Engineer: The target is a nucleotidyltransferase domain-containing protein from Streptococcus.

Its sequence is: MVYAIEEIKDKIQPIAEKYKLPIVYLFGSYARNEADDESDIDIAVSVQDLDITGFELLDLEAEIKSSFSVPVDFLVVEDIELGKSPIAIQVKKNFEKEKVKLYETGSVRKRLLLS

The starting minibinder is: QSDLERFARSLRELLEQPESRRQFMAETVAPRYEGEIDDMFEDPALAARARALLAEFRRRARQ

Folding the sequences together gives this model.
Amino acid sequence: MVYAIEEIKDKIQPIAEKYKLPIVYLFGSYARNEADDESDIDIAVSVQDLDITGFELLDLEAEIKSSFSVPVDFLVVEDIELGKSPIAIQVKKNFEKEKVKLYETGSVRKRLLLS
Amino acid sequence: QSDLERFARSLRELLEQPESRRQFMAETVAPRYEGEIDDMFEDPALAARARALLAEFRRRARQ
């Protein structure tokens, strides 16, 4: 089974709203349009400016993983940004090249202020 | 107890990933957990046990 990106967005939206995530990205083979029946869904969440505890972050991961019938790989955007080893630099490079936005919050309220 | 078991399971699952992912997690996730342990575990005895689990994860992730 290979999910359409729009199906992935539909499943992510209520979770992202519940946890007040500023942004969620897709990366990896799904973001490259190379996914097959053996592919994991690679998801990175931003927790910028959130006061989220370690257990609450584990709850979020579990909730995202339970939404799909294929394996999900879960990363935190802010963790990717902090890594400094050669491995972490390569992960960051690939992520920045591949990332596709699944969800972003806050834009509606800013537009109200502009009008 | 339940929180310590949950924490231990999360670390075990990271060790089951491929080597490059384990090394990435040891570099990025483990320091974050180190800073959060006292908030995750109000009981100092449980926090000490969680730190021991995290130290073991960091050692094994390098192998």
């Amino acid at each position: 089974m290979v999910y359409a990106i729009e199906e992935i967005k539909d499943k992510i939206q209520p979770i992202a709203e519940k946890y007040k995530l500023p942004i969620v990205y897709l990366f990896g083979s799904y973001a490259r349009n190379e996914a097959d029946d053996e592919s994991d869904i690679d998801i990175a969440v931003s927790v910028q400016d959130l006061d989220i505890t370690g257990f609450e972050l584990l709850d979020l991961e579990a909730e995202i993983k339970s939404s799909f019938s294929v394996p999900v790989d879960f990363l935190v955007v802010e963790d990717i940004e902090l890594g400094k080893s050669p491995i972490a630099i390569q992960v960051k490079k690939n992520f920045e090249k591949e990332k596709v936005k699944l969800y972003e919050t806050g834009s509606v309220r800013k537009r109200l202020l502009l009008s | 107890q339940s929180d310590l078991e949950r924490f231990a399971r999360s670390l075990r699952e990271l060790l089951e990933q491929p080597e490059s992912r384990r090394q990435f997690m040891a570099e990025t996730v483990a320091p974050r957990y180190e800073g959060e342990i006292d908030d995750m575990f109000e009981d100092p005895a449980l926090a000490a046990r969680a730190r021991a689990l995290l130290a073991e994860f960091r050692r094994r992730a390098r192998q």

Analyst: All structures and outcomes here are computed predictions, not experimental measurements.

Engineer: What happens to affinity when Y33K is introduced into the binder?

Analyst: Predicted affinity falls sharply, so the starting design stays. Y33, on the binder's second helix, only grazes target L58, yet with lysine there is no reliable bound arrangement. A charge may be unwelcome beside that leucine, but so faint a contact hardly explains the loss.

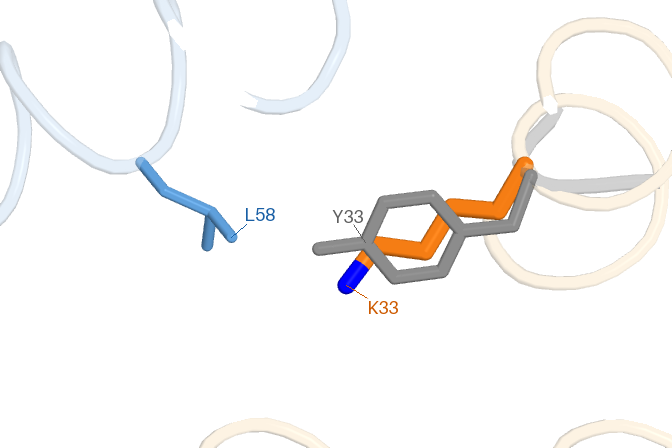
Binder edit Y33K near target L58, overlaid on the earlier pose, with the old side chain gray, the new one orange and the target blue. Here and below, any dashes link polar atoms that lie close in one sampled model; some don't hold up in repeat predictions, and the text doesn't count them.

Engineer: Does M25K leave the binder's affinity intact?

Analyst: Predicted affinity actually increases, making this the best design so far. The second-helix methionine simply rests against target L75. Lysine keeps that contact and adds a salt bridge to target D73 and a hydrogen bond to the backbone of target F74. Its hydrocarbon stem and charged tip seem suited to a leucine lying beside an acid.

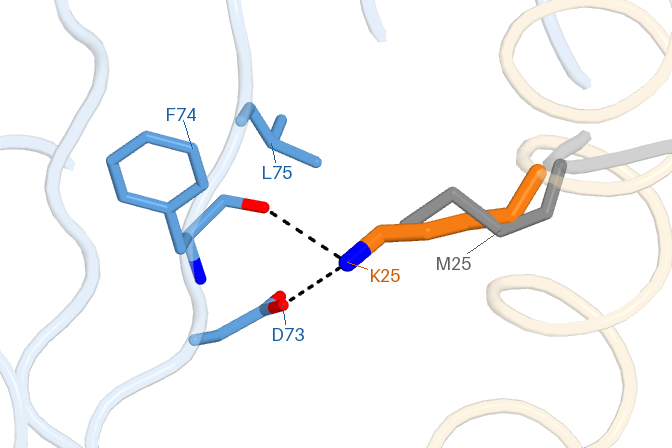
Binder edit M25K with target D73, F74 and L75.

Engineer: If S10R, E13R, Q17K and K25Y were made together, would binding suffer?

Analyst: Yes, modelled binding would suffer badly, and none is kept. Binder R10 gains a salt bridge to target E61, but both new first-helix arginines sit near the positive target K65. Binder loop position 17 loses its hydrogen bond to target D73. Binder Y25 trades the D73 salt bridge for a hydrogen bond and lets go of target F74. Repulsion and lost bonds could both contribute.

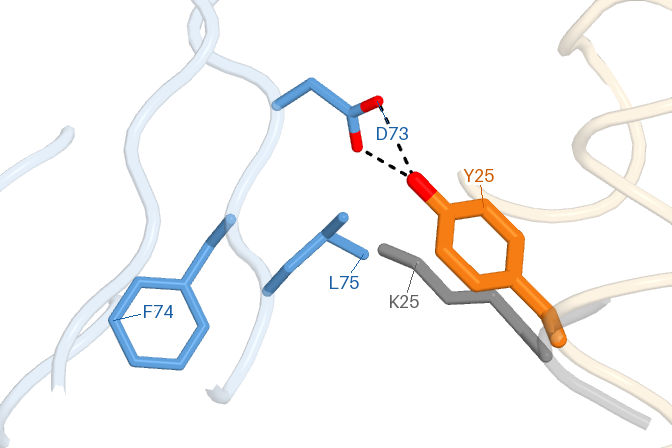
Binder edit K25Y with target D73, F74 and L75.

Engineer: What would you expect if F24G were applied to the binder?

Analyst: Expect much weaker binding, so phenylalanine stays. From the second helix, its ring nestles among target L75, I80, A88 and V91, whereas glycine only skims target I87 and V91. That probably leaves a hydrophobic patch unfilled, and glycine may also loosen the helix.

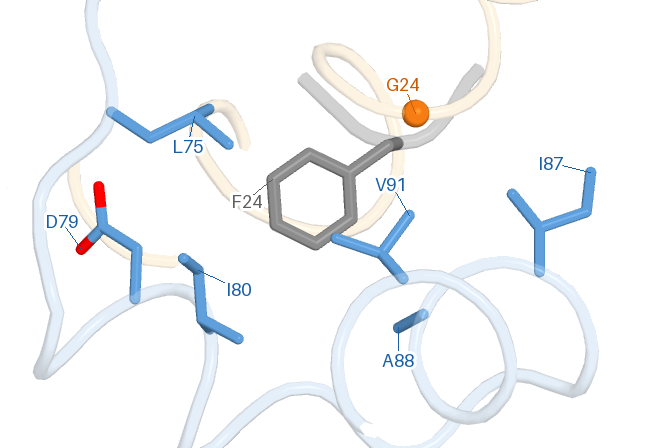
Binder edit F24G with target L75, I80, I87, A88 and V91.

Engineer: Would S10Y count as an affinity-maturing edit?

Analyst: Yes, it is predicted to mature affinity, and it joins M25K in the best design so far. Serine on the first helix touches target L58, while tyrosine reaches target E61 as well. Binder Y33 also settles against target G54 and L58. The broader coverage plausibly outweighs the contacts lost elsewhere, with target L75 and T53.

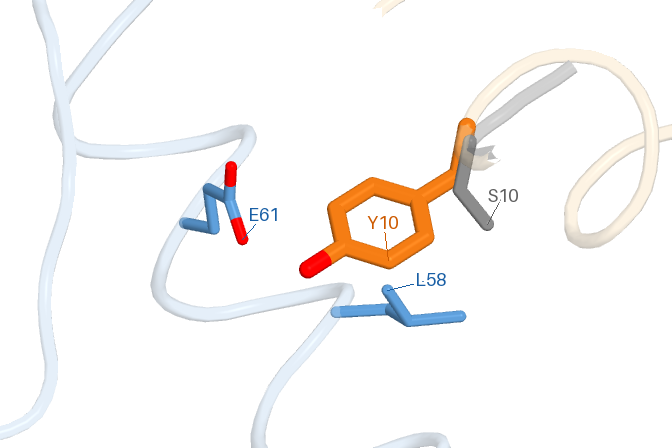
Binder edit S10Y with target L58 and E61.

Engineer: What does F24Y do to that design's affinity?

Analyst: Computed affinity holds steady, and the edit is not adopted. Tyrosine still meets target L75, A88 and V91, exchanging I80 for I87, so the patch seems to accept another aromatic ring. Binder E27 loses its backbone hydrogen bonds to the target, perhaps offset by added contacts from binder K25, R32 and E36.

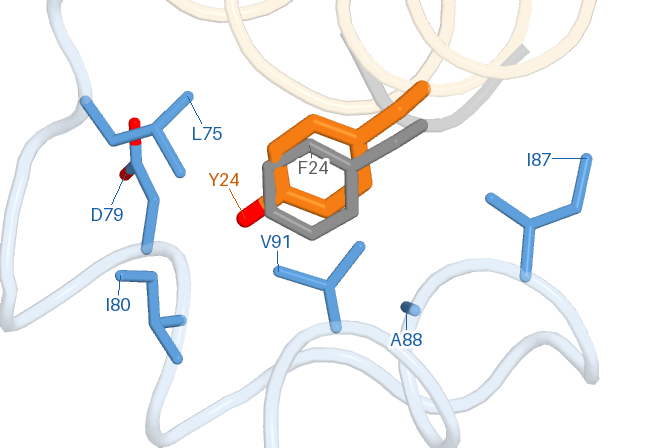
Binder edit F24Y with target L75, I80, I87, A88 and V91.

Engineer: Does affinity survive E27M intact?

Analyst: No, predicted affinity drops steeply, so glutamate stays. From the second helix it lies along the target's G83 to S85 loop, hydrogen bonding to the K84 and S85 backbone and the S85 side chain. Methionine merely brushes S85. Although similar in length, it lacks the oxygens that apparently hold this loop.

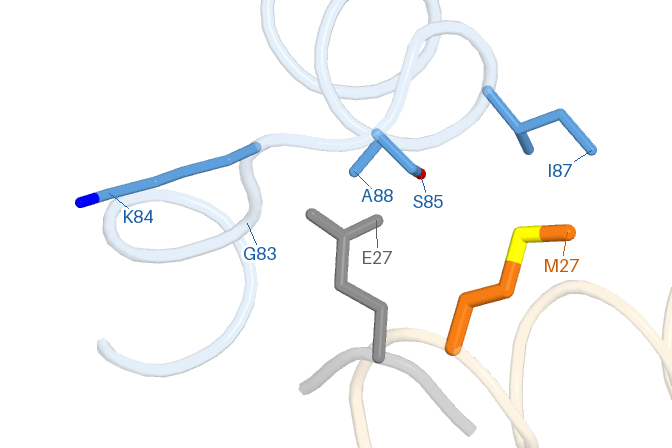
Binder edit E27M with target G83, K84 and S85.

Engineer: If the binder carried R6F, R21L, K25E and M40Q, would binding suffer?

Analyst: Yes, severely in the prediction, which yields no dependable complex, so the variant is dropped. It removes the positive charges that pair binder R6 with target D59 and binder R21 and K25 with target D73, placing an acid near D73 instead. It also puts a polar group where binder M40 covers target G54 and F55. No single edit can be blamed.

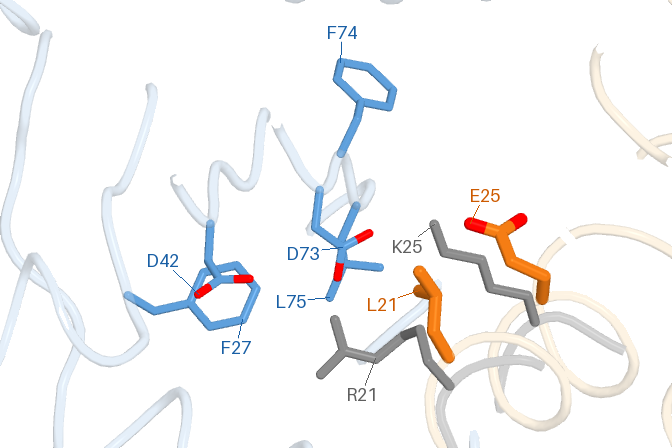
Binder edits R21L and K25E overlaid on the earlier pose, with target D42, D73, F74 and L75.

Engineer: What would you expect from M40F alone?

Analyst: Expect weaker binding, most likely, and methionine is retained. Late in the second helix, it lies across target G54 and F55. Phenylalanine keeps only F55, and binder F7 replaces binder D3 against that same residue. A rigid ring may follow this surface less closely than a flexible chain.

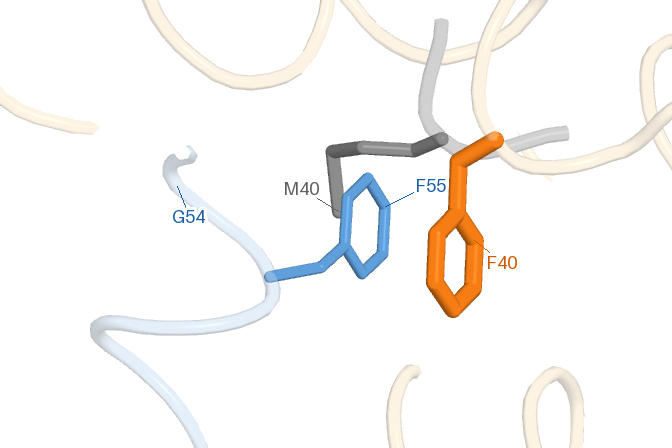
Binder edit M40F with target G54 and F55.

Engineer: Would D3N, R6Q, F7L and F24E together mature affinity?

Analyst: No, they erode predicted affinity heavily, leave the binder's placement uncertain and are discarded. Before the edits, binder D3 touches target F55, binder R6 pairs with target D59, and binder F7 grazes target L58. F24E points a charge at the hydrophobic patch around target V91, a plausible cause that this variant does not isolate.

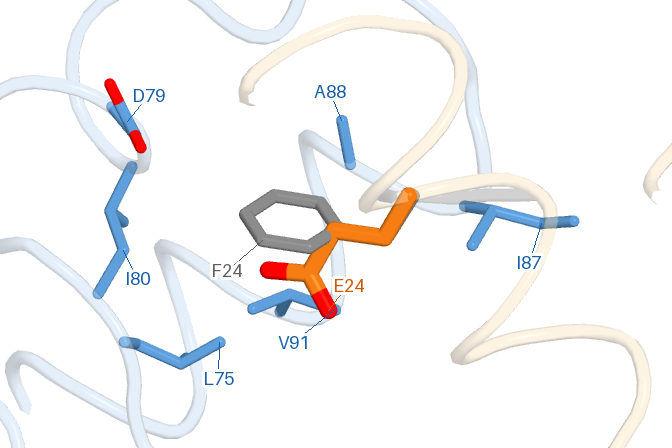
Binder edit F24E overlaid on the earlier pose, with target L75, I80, A88 and V91.

Engineer: What happens to affinity with E19R?

Analyst: Predicted affinity holds steady, and E19 stays. Neither side chain at this second-helix position makes lasting contact with the target, which is probably why reversing the charge matters so little.

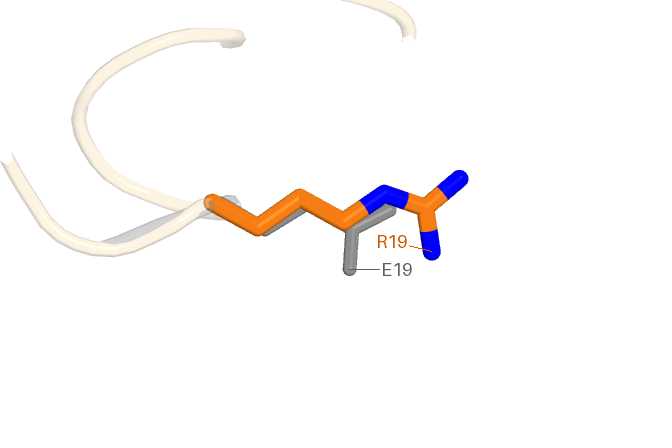
Binder edit E19R, with no target residue close enough to draw.

Engineer: Does V29N leave affinity intact?

Analyst: No, computed affinity drops greatly, so valine remains. It has only a glancing contact with target D79, yet the asparagine variant has no convincing bound structure. The contacts do not explain this. Asparagine might disturb the second helix or the binder's own packing.

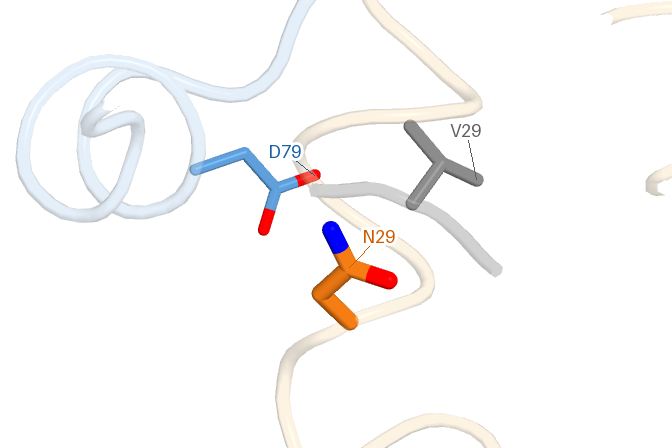
Binder edit V29N overlaid on the earlier pose, near target D79.

Engineer: If R21I were made, would binding suffer?

Analyst: Yes, binding is predicted to suffer, and arginine is kept. Early in the second helix, it forms a salt bridge with target D73, which the short, neutral isoleucine scarcely reaches. That charge pair appears useful even with binder K25 serving the same acid.

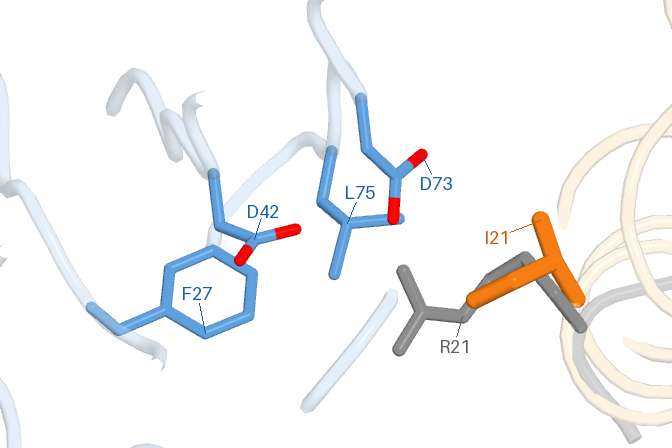
Binder edit R21I with target F27, D42, D73 and L75.

Engineer: What would you expect from combining F24H, T28V, Y33L and E36D?

Analyst: Expect stronger binding, probably, and these second-helix edits all enter the best design so far. Binder H24 keeps a ring against target L75, A88 and V91, though it loses I80. Binder V28 touches target D79 as threonine does, while binder L33 gives up most of tyrosine's contact with target G54 and L58. Binder D36 retains the hydrogen bond to the target G54 backbone and now sits snugly against T53 and G54.

Elsewhere, binder R21 adds salt bridges to target D40 and D42, and binder R32 reaches target L57. The gain may reflect a better overall fit and cannot be assigned to one edit.

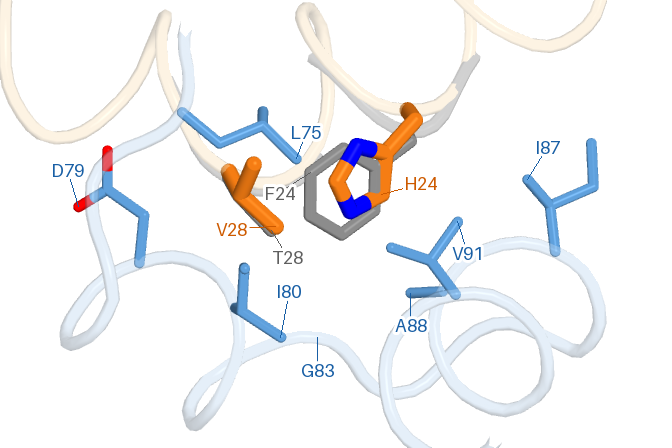
Binder edits F24H and T28V with target L75, D79, I80, A88 and V91.

Engineer: Would the reversal D36E be affinity-maturing?

Analyst: No, predicted affinity stays flat, so D36 is carried forward. Glutamate packs less against target G54 but still bonds to its backbone and touches target T53. Either acid seems to serve, suggesting that E36D contributes little to the preceding gain.

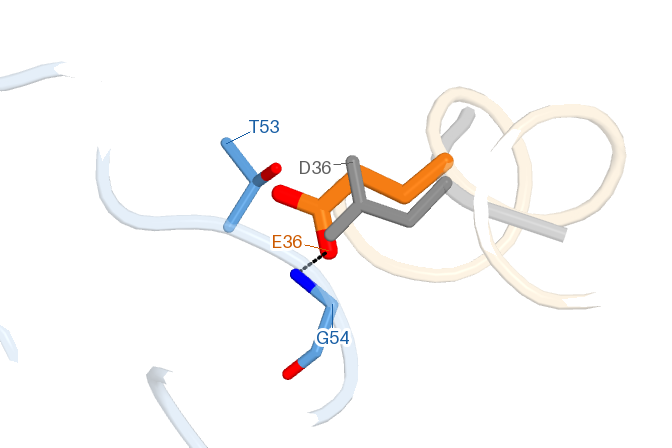
Binder edit D36E with target T53 and G54.

Engineer: What happens to affinity when Y10H, Q23L, E27S and M40L are introduced?

Analyst: Modelled affinity falls a long way, and the set is rejected. Binder H10 keeps target L58 but exchanges target E61 for F55 and a hydrogen bond to D59. Binder position 23 loses target I87, binder 27 releases the target's G83 to S85 loop, and binder 40 loses target G54. The latter losses echo E27M and M40F, though their shares here are unknown.

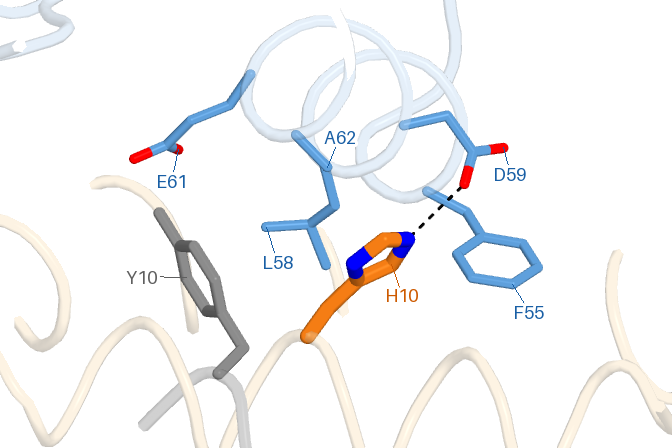
Binder edit Y10H with target F55, L58, D59 and E61.

Engineer: Does R32Y leave affinity intact?

Analyst: No, predicted affinity drops sharply, so arginine stays. From the second helix it leans on target L57 and forms a salt bridge with target D79. Tyrosine still touches D79 and bonds to the backbone of target L82, but loses L57 and the charge pair. Binder E27 also loses part of its hold on the target loop. The new contacts apparently cannot compensate.

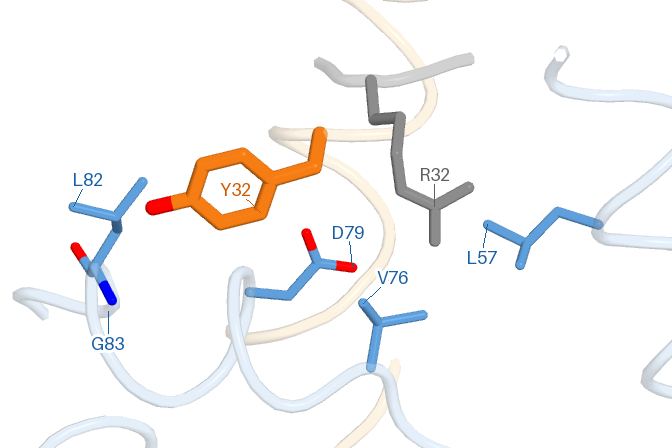
Binder edit R32Y with target L57, D79 and L82.

Engineer: Which design is best overall?

Analyst: The one carrying S10Y, F24H, M25K, T28V, Y33L and E36D. It is predicted to bind far better than the start, with a confidently modelled interface.

Its sequence is: QSDLERFARYLRELLEQPESRRQHKAEVVAPRLEGDIDDMFEDPALAARARALLAEFRRRARQ

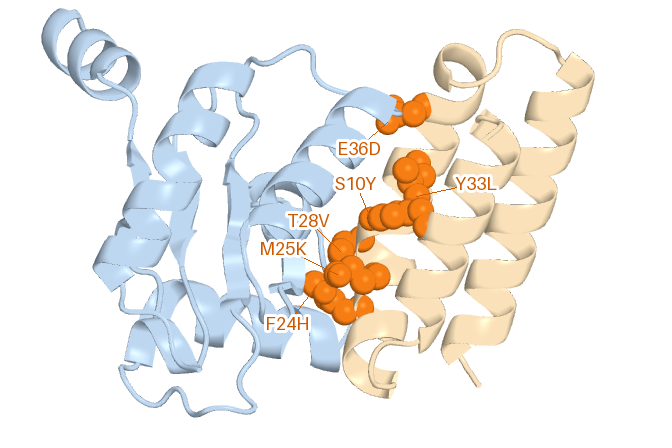
The final complex, with the target pale blue, the binder pale orange and side chains that differ from the start as orange spheres.

Engineer: What does this target want from a binder?

Analyst: The predictions favor long, positive side chains facing its acids: binder R21 at target D40, D42 and D73, binder K25 at D73, and binder R32 at target D79. Binder R6 also pairs with target D59, though it is never changed alone. For the target's loops, they favor glutamate at binder 27, bonding to target K84 and S85, and either acid at binder 36, bonding to target G54.

For packing, they favor a ring at binder 24 against target L75, A88 and V91, tyrosine at binder 10 across target L58 and E61, and methionine at binder 40 over target G54 and F55.

They argue against removing the salt bridges or loop hydrogen bonds, emptying binder 24 and, less certainly, crowding positive charge near target K65. They also disfavor asparagine at binder 29 and lysine at binder 33, so a position with little target contact is not necessarily free to change.